Side-chain changes in a minibinder against tRNA 2-thiouridine synthesizing protein A

The starting design was a helical minibinder of 92 residues that had no reliably defined position on its target, tRNA 2-thiouridine synthesizing protein A from Actinomycetes. All structures and all effects on binding described here were computed, and none was measured.

Target sequence: MIELDCRGQKCPLPVIRLAQNIGRAEIGDVVRVLADDPAAANDIPAWCRMKKQEFVGSPAPHTFDVRRLS

Starting design: SELKDLLESFKKELKKTGNFKKNAEKHFQNIARAVQKFVDENGDEKVFFEFIVFMTVILDDDDFDFDDDDDDKSVSKKALSALDKLIRAVDD

Predicted starting complex, target first:
């Protein structure tokens, strides 16, 4: 599981990091993004909708799991 | 709009200097906040998408450094093109 620590970074950097790194995961694998910017809660799911990836959920505060679908 | 004004101001400064300034990260953060507000108020996913493309262009440079002389022109040209697309999306 790839984990991207973006804590301390402001929007849109967590989403950019996710976009740059999603291709490193195998299809079906989860990429975990750690982000403490409040905007990430909206931006990461929005990015998933636009790129047709799965927003798995937020299993803990400041933690966002995205599954690569393509 | 507020977002368009910020984007036009940044574009003008970039053209004037021909490269990114040392405070470029603060400019991107200000733009990012304005993009988030614009998308929230208007529901315009195209503006958000074009902004992500613009930021990807800025950050894809392996030696991404706002002070790097050799790559400033190339990064600035790509960034200007992506910035223009973002501004046009805001106008739509």

Each trial altered the working design, the best one found up to that point. Changes always refer to the binder, and target residues are identified as such.

Trial 1 changed H to N at position 27 and Q to K at position 36, both in helix 2, and L to I at position 59 in helix 3. Without a settled pose, the old residues had no assignable partners. The set was predicted to be tolerated, with no real gain, and was not kept. K36 formed a salt bridge with target D43, I59 lay against target I16, and N27 made no consistent contact. Plausible contacts alone were evidently not enough to improve the design.

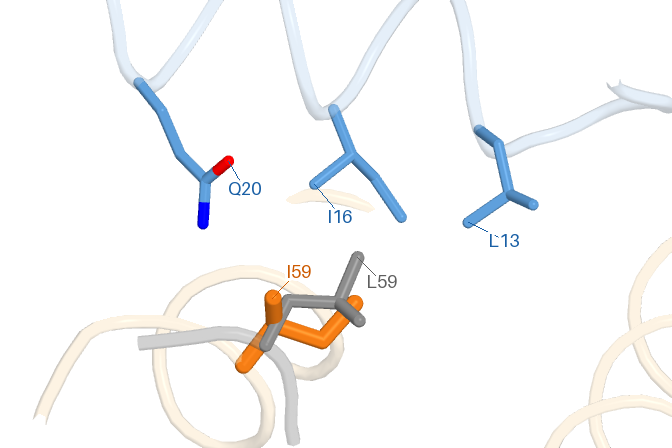
L to I at position 59 near target L13, I16 and Q20, with the old side chain gray, the new one orange and target residues blue. Only one of the repeated predictions is pictured each time, with dashes for its possible hydrogen bonds; only those that persist from model to model count as bonds in the text.

Trial 2 changed F to Y at position 51 and M to A at position 55, two helix 3 sites with no known contacts yet. The modelled interface was essentially unchanged, and the starting design stayed. Adding a hydroxyl to one side chain and cutting back the other left the placement uncertain.

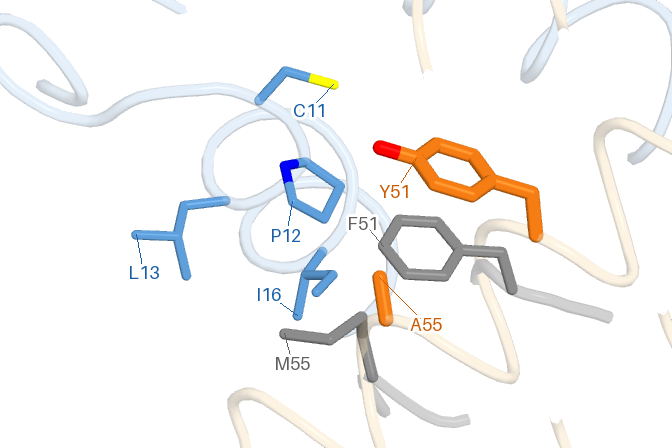
M to A at position 55 and F to Y at position 51, with target C11, P12, L13 and I16.

In trial 3, Q to M at position 29 in helix 2 accompanied E to P at position 45 in helix 3. Neither original residue had a defined partner. The pair was predicted to be damaging, and the pose remained unresolved. Proline can disturb a helix, but no contacts were available to explain the result.

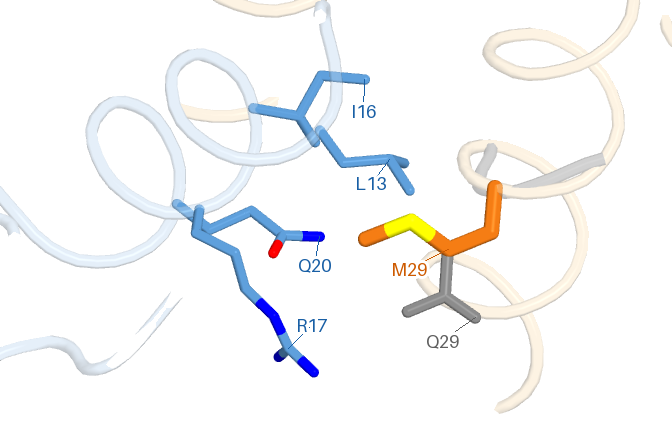
Q to M at position 29, with the old binder overlaid on the new pose beside target L13, I16, R17 and Q20.

Trial 4 enlarged two residues of the still unplaced binder, with A to L at position 32 in helix 2 and M to F at position 55 in helix 3. The modelled interface deteriorated. The extra hydrophobic bulk produced no dependable pose, so the cause could not be located.

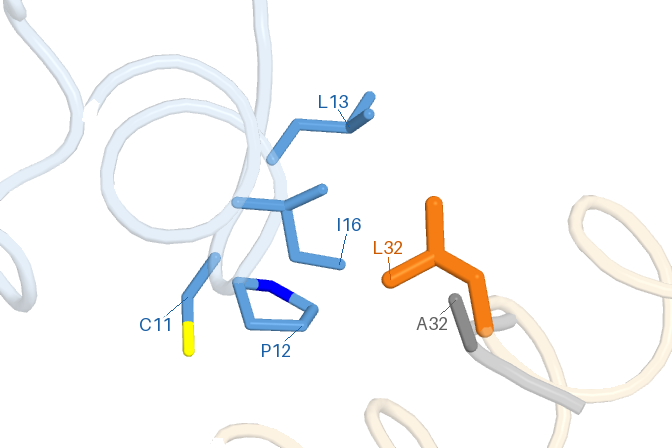
A to L at position 32, with the old binder overlaid on the new pose beside target C11, P12, L13 and I16.

Trial 5 combined Q to H at position 29 with two helix 3 changes, I to E at position 52 and L to F at position 59, again without established contacts. This combination was predicted to be damaging and did not settle the binder. A charge in place of a hydrophobic side chain may have been costly, although its effect was not isolated.

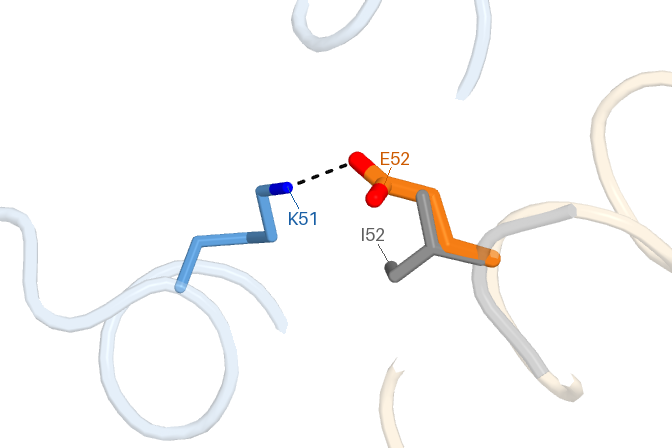
I to E at position 52, with the old binder overlaid on the new pose beside target K51.

Trial 6 changed F to R at position 51 and T to I at position 56, helix 3 residues whose partners were undetermined. The modelled interface deteriorated, and the binder again lacked a clear position. Neither the added charge nor the lost hydroxyl could be singled out as the cause.

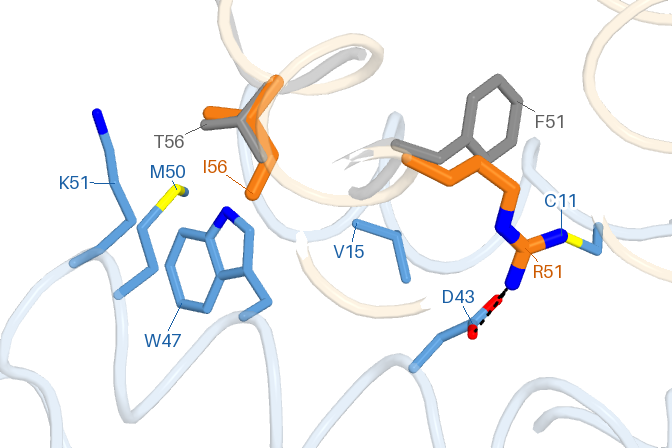
T to I at position 56 and F to R at position 51, with the old binder overlaid on the new pose beside target C11, V15, D43, W47, M50 and K51.

Trial 7 made E to S at position 45 and L to Y at position 59, toward opposite ends of helix 3, where no contacts had been established. The predicted effect was neutral. The pose was still uncertain, and the starting sequence remained the working design.

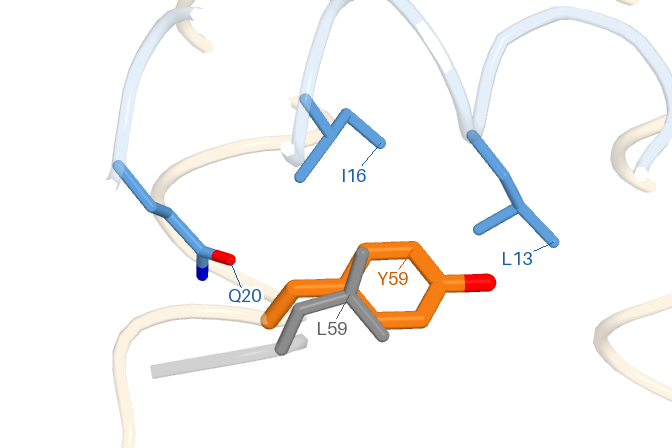
L to Y at position 59, with target L13, I16 and Q20.

Trial 8 changed Q to H at position 36 and K to R at position 37, neighbours in helix 2 with no defined partners. The pair was predicted to be advantageous and became the working design. The binder now had a defined pose, in which H36 rested against target C11 and hydrogen bonded to target D43, while R37 had no stable contact. Histidine probably suited the site because its ring offers both a flat packing surface and a hydrogen-bonding nitrogen, though it was never tested apart from R37.

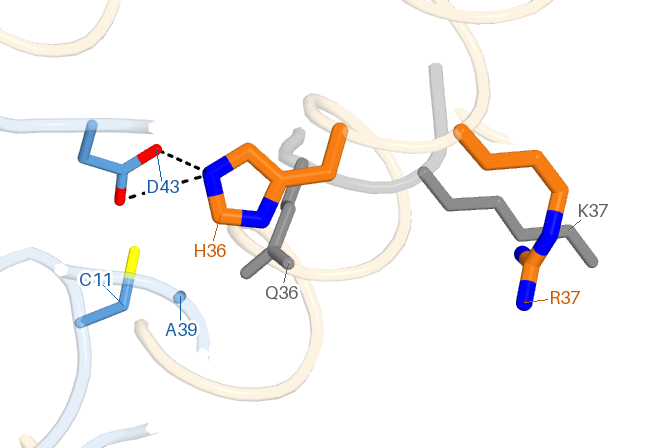
Q to H at position 36 and K to R at position 37, with target C11, A39 and D43.

Trial 9 changed A to H at position 32 and F to L at position 49 in helix 3. A32 had been in contact with target C11, and F49 with target M50. The modelled interface deteriorated, and both changes were dropped. L49 still met target M50, and H32 reached target C11 and P12 and hydrogen bonded to target D43. However, H36 lost its contact with target C11, and I52 its contact with target V15. The second histidine may have crowded a site that the first already served.

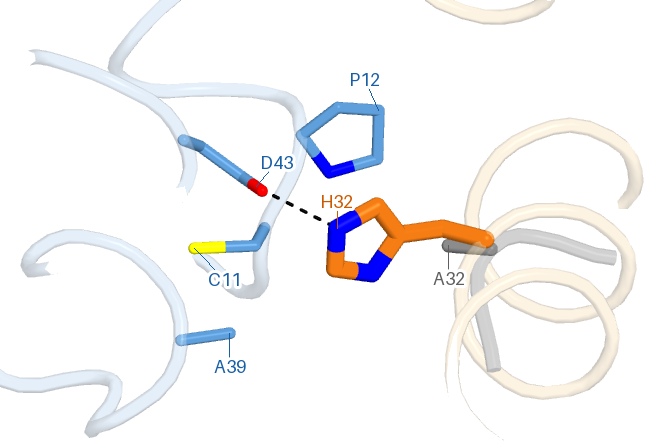
A to H at position 32, with target C11, P12, A39 and D43.

Trial 10 brought together F to W at position 28 in helix 2, F to L at position 49 and I to V at position 52. F28 had only grazed target P12, F49 lay on target M50, and I52 touched target V15 and I16. The modelled interface improved, and all three were carried forward. W28 leaned on target L13, L49 kept target M50, and V52 kept target V15. E45 gained a contact with target M50, while F48 lost target A46 and M55 lost target I16. The larger ring's reach to the target's hydrophobic L13 was a plausible source of the gain. The presence of L49 here also pointed to H32 as the likelier problem in trial 9.

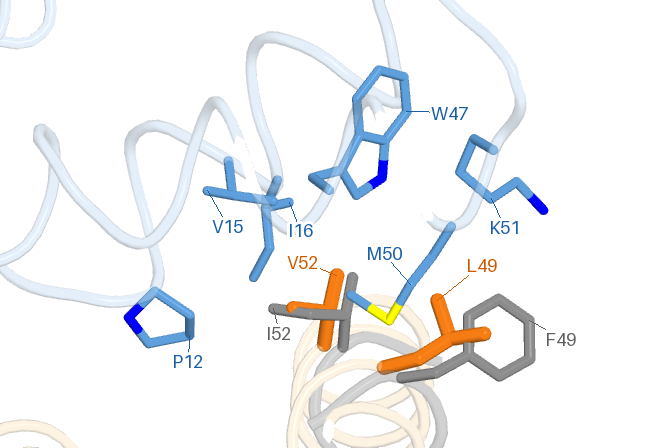
I to V at position 52 and F to L at position 49, with target P12, V15, I16, W47, M50 and K51.

Trial 11 changed W to F at position 28, which had rested on target L13, and D to Q at position 62, a loop site with no persistent contact. The pair was predicted to be damaging and was discarded. Neither new residue held a contact, and F48 came away from target M50. Since position 62 was off the interface either way, the loss of packing on target L13 was the more likely cause.

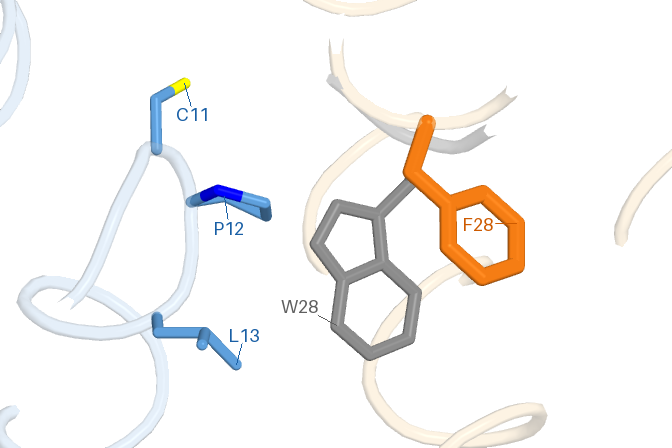
W to F at position 28, with target C11, P12 and L13.

Trial 12 paired W to F at position 28 with L to S at position 59. W28 had covered target L13, and L59 had lightly brushed target L13 and I16. The modelled interface deteriorated sharply, and the binder no longer had a trustworthy pose. Compared with trial 11, this suggested that a small polar residue at position 59 added to the harm, perhaps by removing more hydrophobic cover from the same patch.

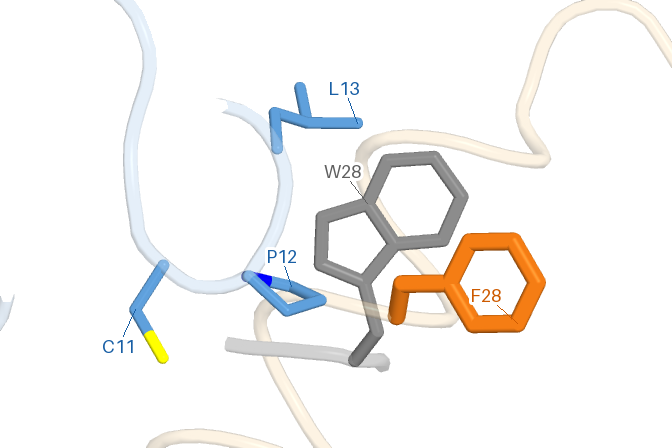
W to F at position 28, shown beside target C11, P12 and L13.

Trial 13 made W to M at position 28, L to M at position 49 and D to E at position 60 in helix 3. The old residues touched target L13, target M50 and, marginally, target Q20, respectively. The set was predicted to be advantageous and became the working design. M28 spanned target P12 and L13, M49 extended across target W47, M50 and K51, and E60 hydrogen bonded to target Q20. E45 and F48 both gained target A46, although F48 left target M50. Flexible methionines may have followed the surface more closely, and glutamate offered extra reach, but their shares could not be separated.

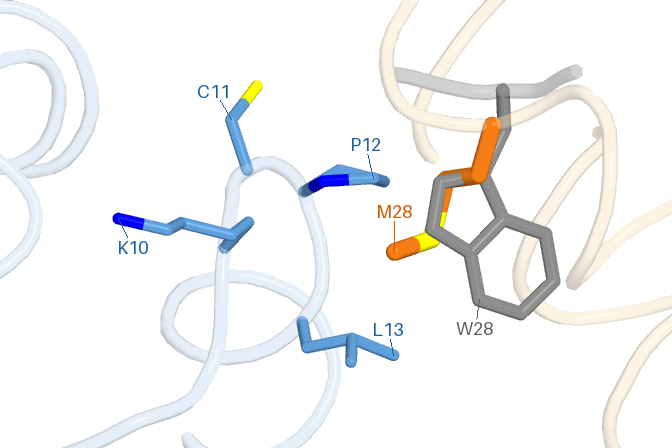
W to M at position 28, with target K10, C11, P12 and L13.

Trial 14 changed L to T at position 59, which skimmed target L13 and I16, and E to K at position 60, the hydrogen-bond partner of target Q20. Damage to the interface was predicted, and the working design stood. T59 made the same faint contacts, but K60 only brushed target Q20. In helix 2, M28 lost target P12 and L13, and Q29 lost target K10. Changes on helix 3 thus appeared to loosen the neighbouring helix as well.

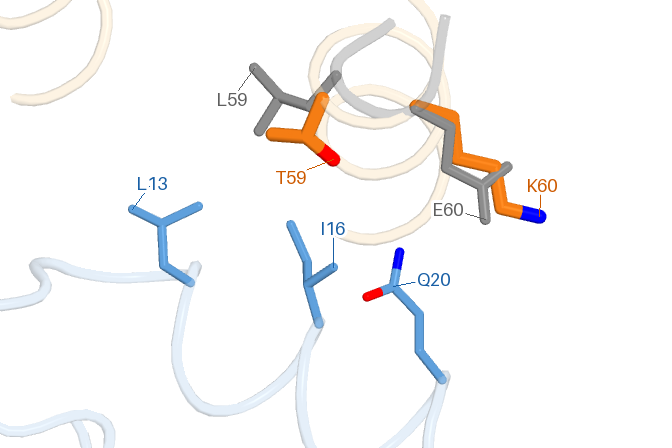
L to T at position 59 and E to K at position 60, with target L13, I16 and Q20.

Trial 15 changed Q to D at position 29, F to L at position 48 in helix 3 and M to V at position 49. Q29 had lain against target K10, F48 against target D43 and A46, and M49 against target W47, M50 and K51. The changes were predicted to be severely damaging and were not kept. D29 formed a salt bridge with target K10 and V52 gained target I16, but L48 retained only target D43, and V49 only target M50. An exposed salt bridge may have been poor compensation for the lost packing, and aspartate is also unfavorable within helices.

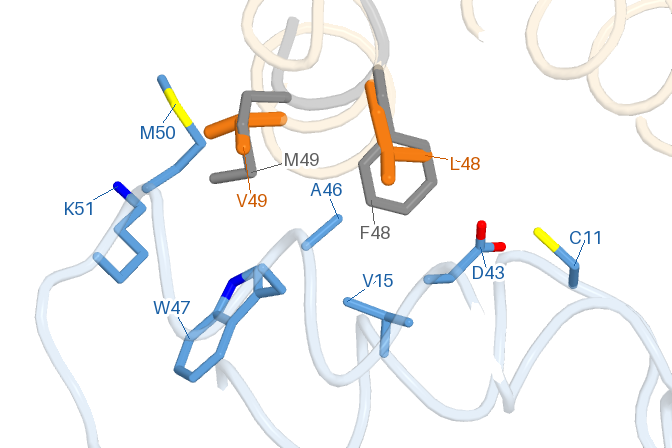
F to L at position 48 and M to V at position 49, with target C11, V15, D43, A46, W47, M50 and K51.

Trial 16 combined M to V at position 49 with V to A at position 90 in helix 4. M49 had spanned target W47, M50 and K51, whereas V90 had no regular contact. The modelled interface improved, and both changes were adopted. V49 touched only target M50, and A90 stayed off the interface. F48 exchanged target A46 for target V15, and V52 gained target I16. The shorter residue may have let helix 3 settle toward those hydrophobic side chains, although an indirect effect of A90 was possible. The loss in trial 15 therefore more likely arose from D29, L48 or both.

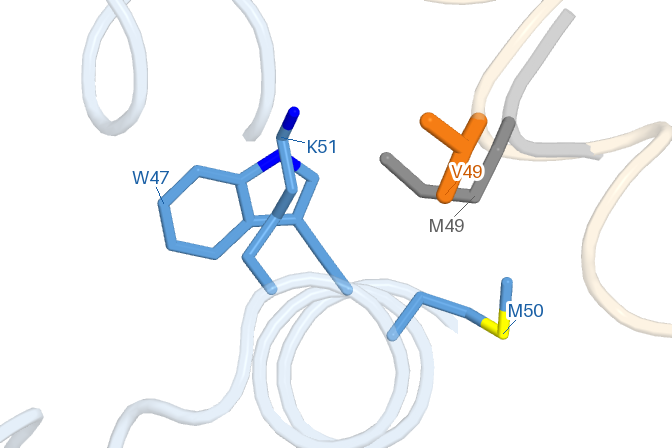
M to V at position 49, with target W47, M50 and K51.

Trial 17 changed M to F at position 28 and M to I at position 55. Both methionines had touched target P12, and M28 also touched target L13. The modelled interface deteriorated greatly, and the pair was rejected. Both new residues lay on target I16 instead. E25 gained target L13, but Q29 lost target K10, and E45 lost target A46 and M50. The stiffer side chains probably fitted poorly around the target's proline and shifted the binder.

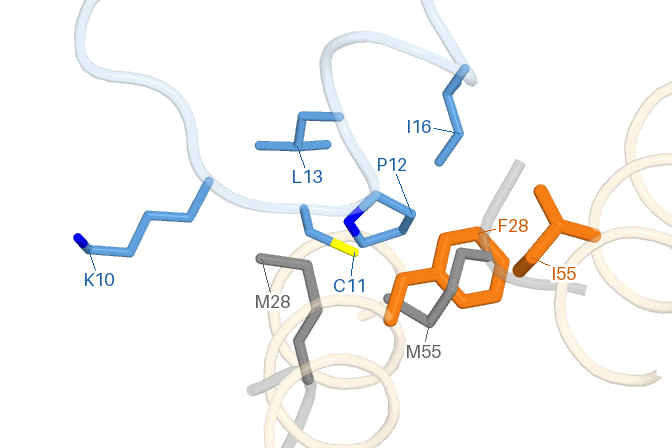
M to F at position 28 and M to I at position 55, with target K10, C11, P12, L13 and I16.

The design from trial 16 was the best overall, with a confidently modelled interface and far better predicted binding than the start. It carried the new residues M28, H36, R37, V49, V52, E60 and A90.

Final design: SELKDLLESFKKELKKTGNFKKNAEKHMQNIARAVHRFVDENGDEKVFVEFVVFMTVILEDDDFDFDDDDDDKSVSKKALSALDKLIRAADD

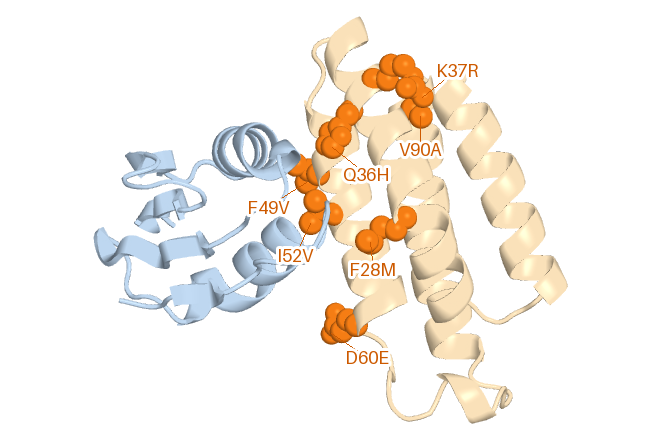
The final complex, with the target pale blue, the binder pale orange and side chains that differ from the start as orange spheres.

The predictions favored a binder that covers the target's K10 to P12 loop and the adjoining hydrophobic helix surface. Binder M28, F51 and M55 surrounded target P12, with M28 also reaching target L13. Binder F48, V52 and T56 covered target V15 and I16. This suggests flexible hydrophobic side chains at positions 28 and 55, aromatic rings at 48 and 51, and compact residues at 52 and 56. At target C11, the favored arrangement was a small residue at position 32 beside a histidine at 36 that hydrogen bonds to target D43, with Q29 along target K10.

Target M50 accepted several hydrophobic residues at position 49, where valine sufficed. Binder E45 lay against target A46 and M50 and formed a salt bridge with target R49. The hydrogen bond from E60 to target Q20 was not among the final contacts. The predictions argued against returning to phenylalanine at position 28, crowding position 32, placing small polar residues at 59, and giving up packing for a salt bridge. Because changes were always made in groups, these preferences remain inferences about individual positions.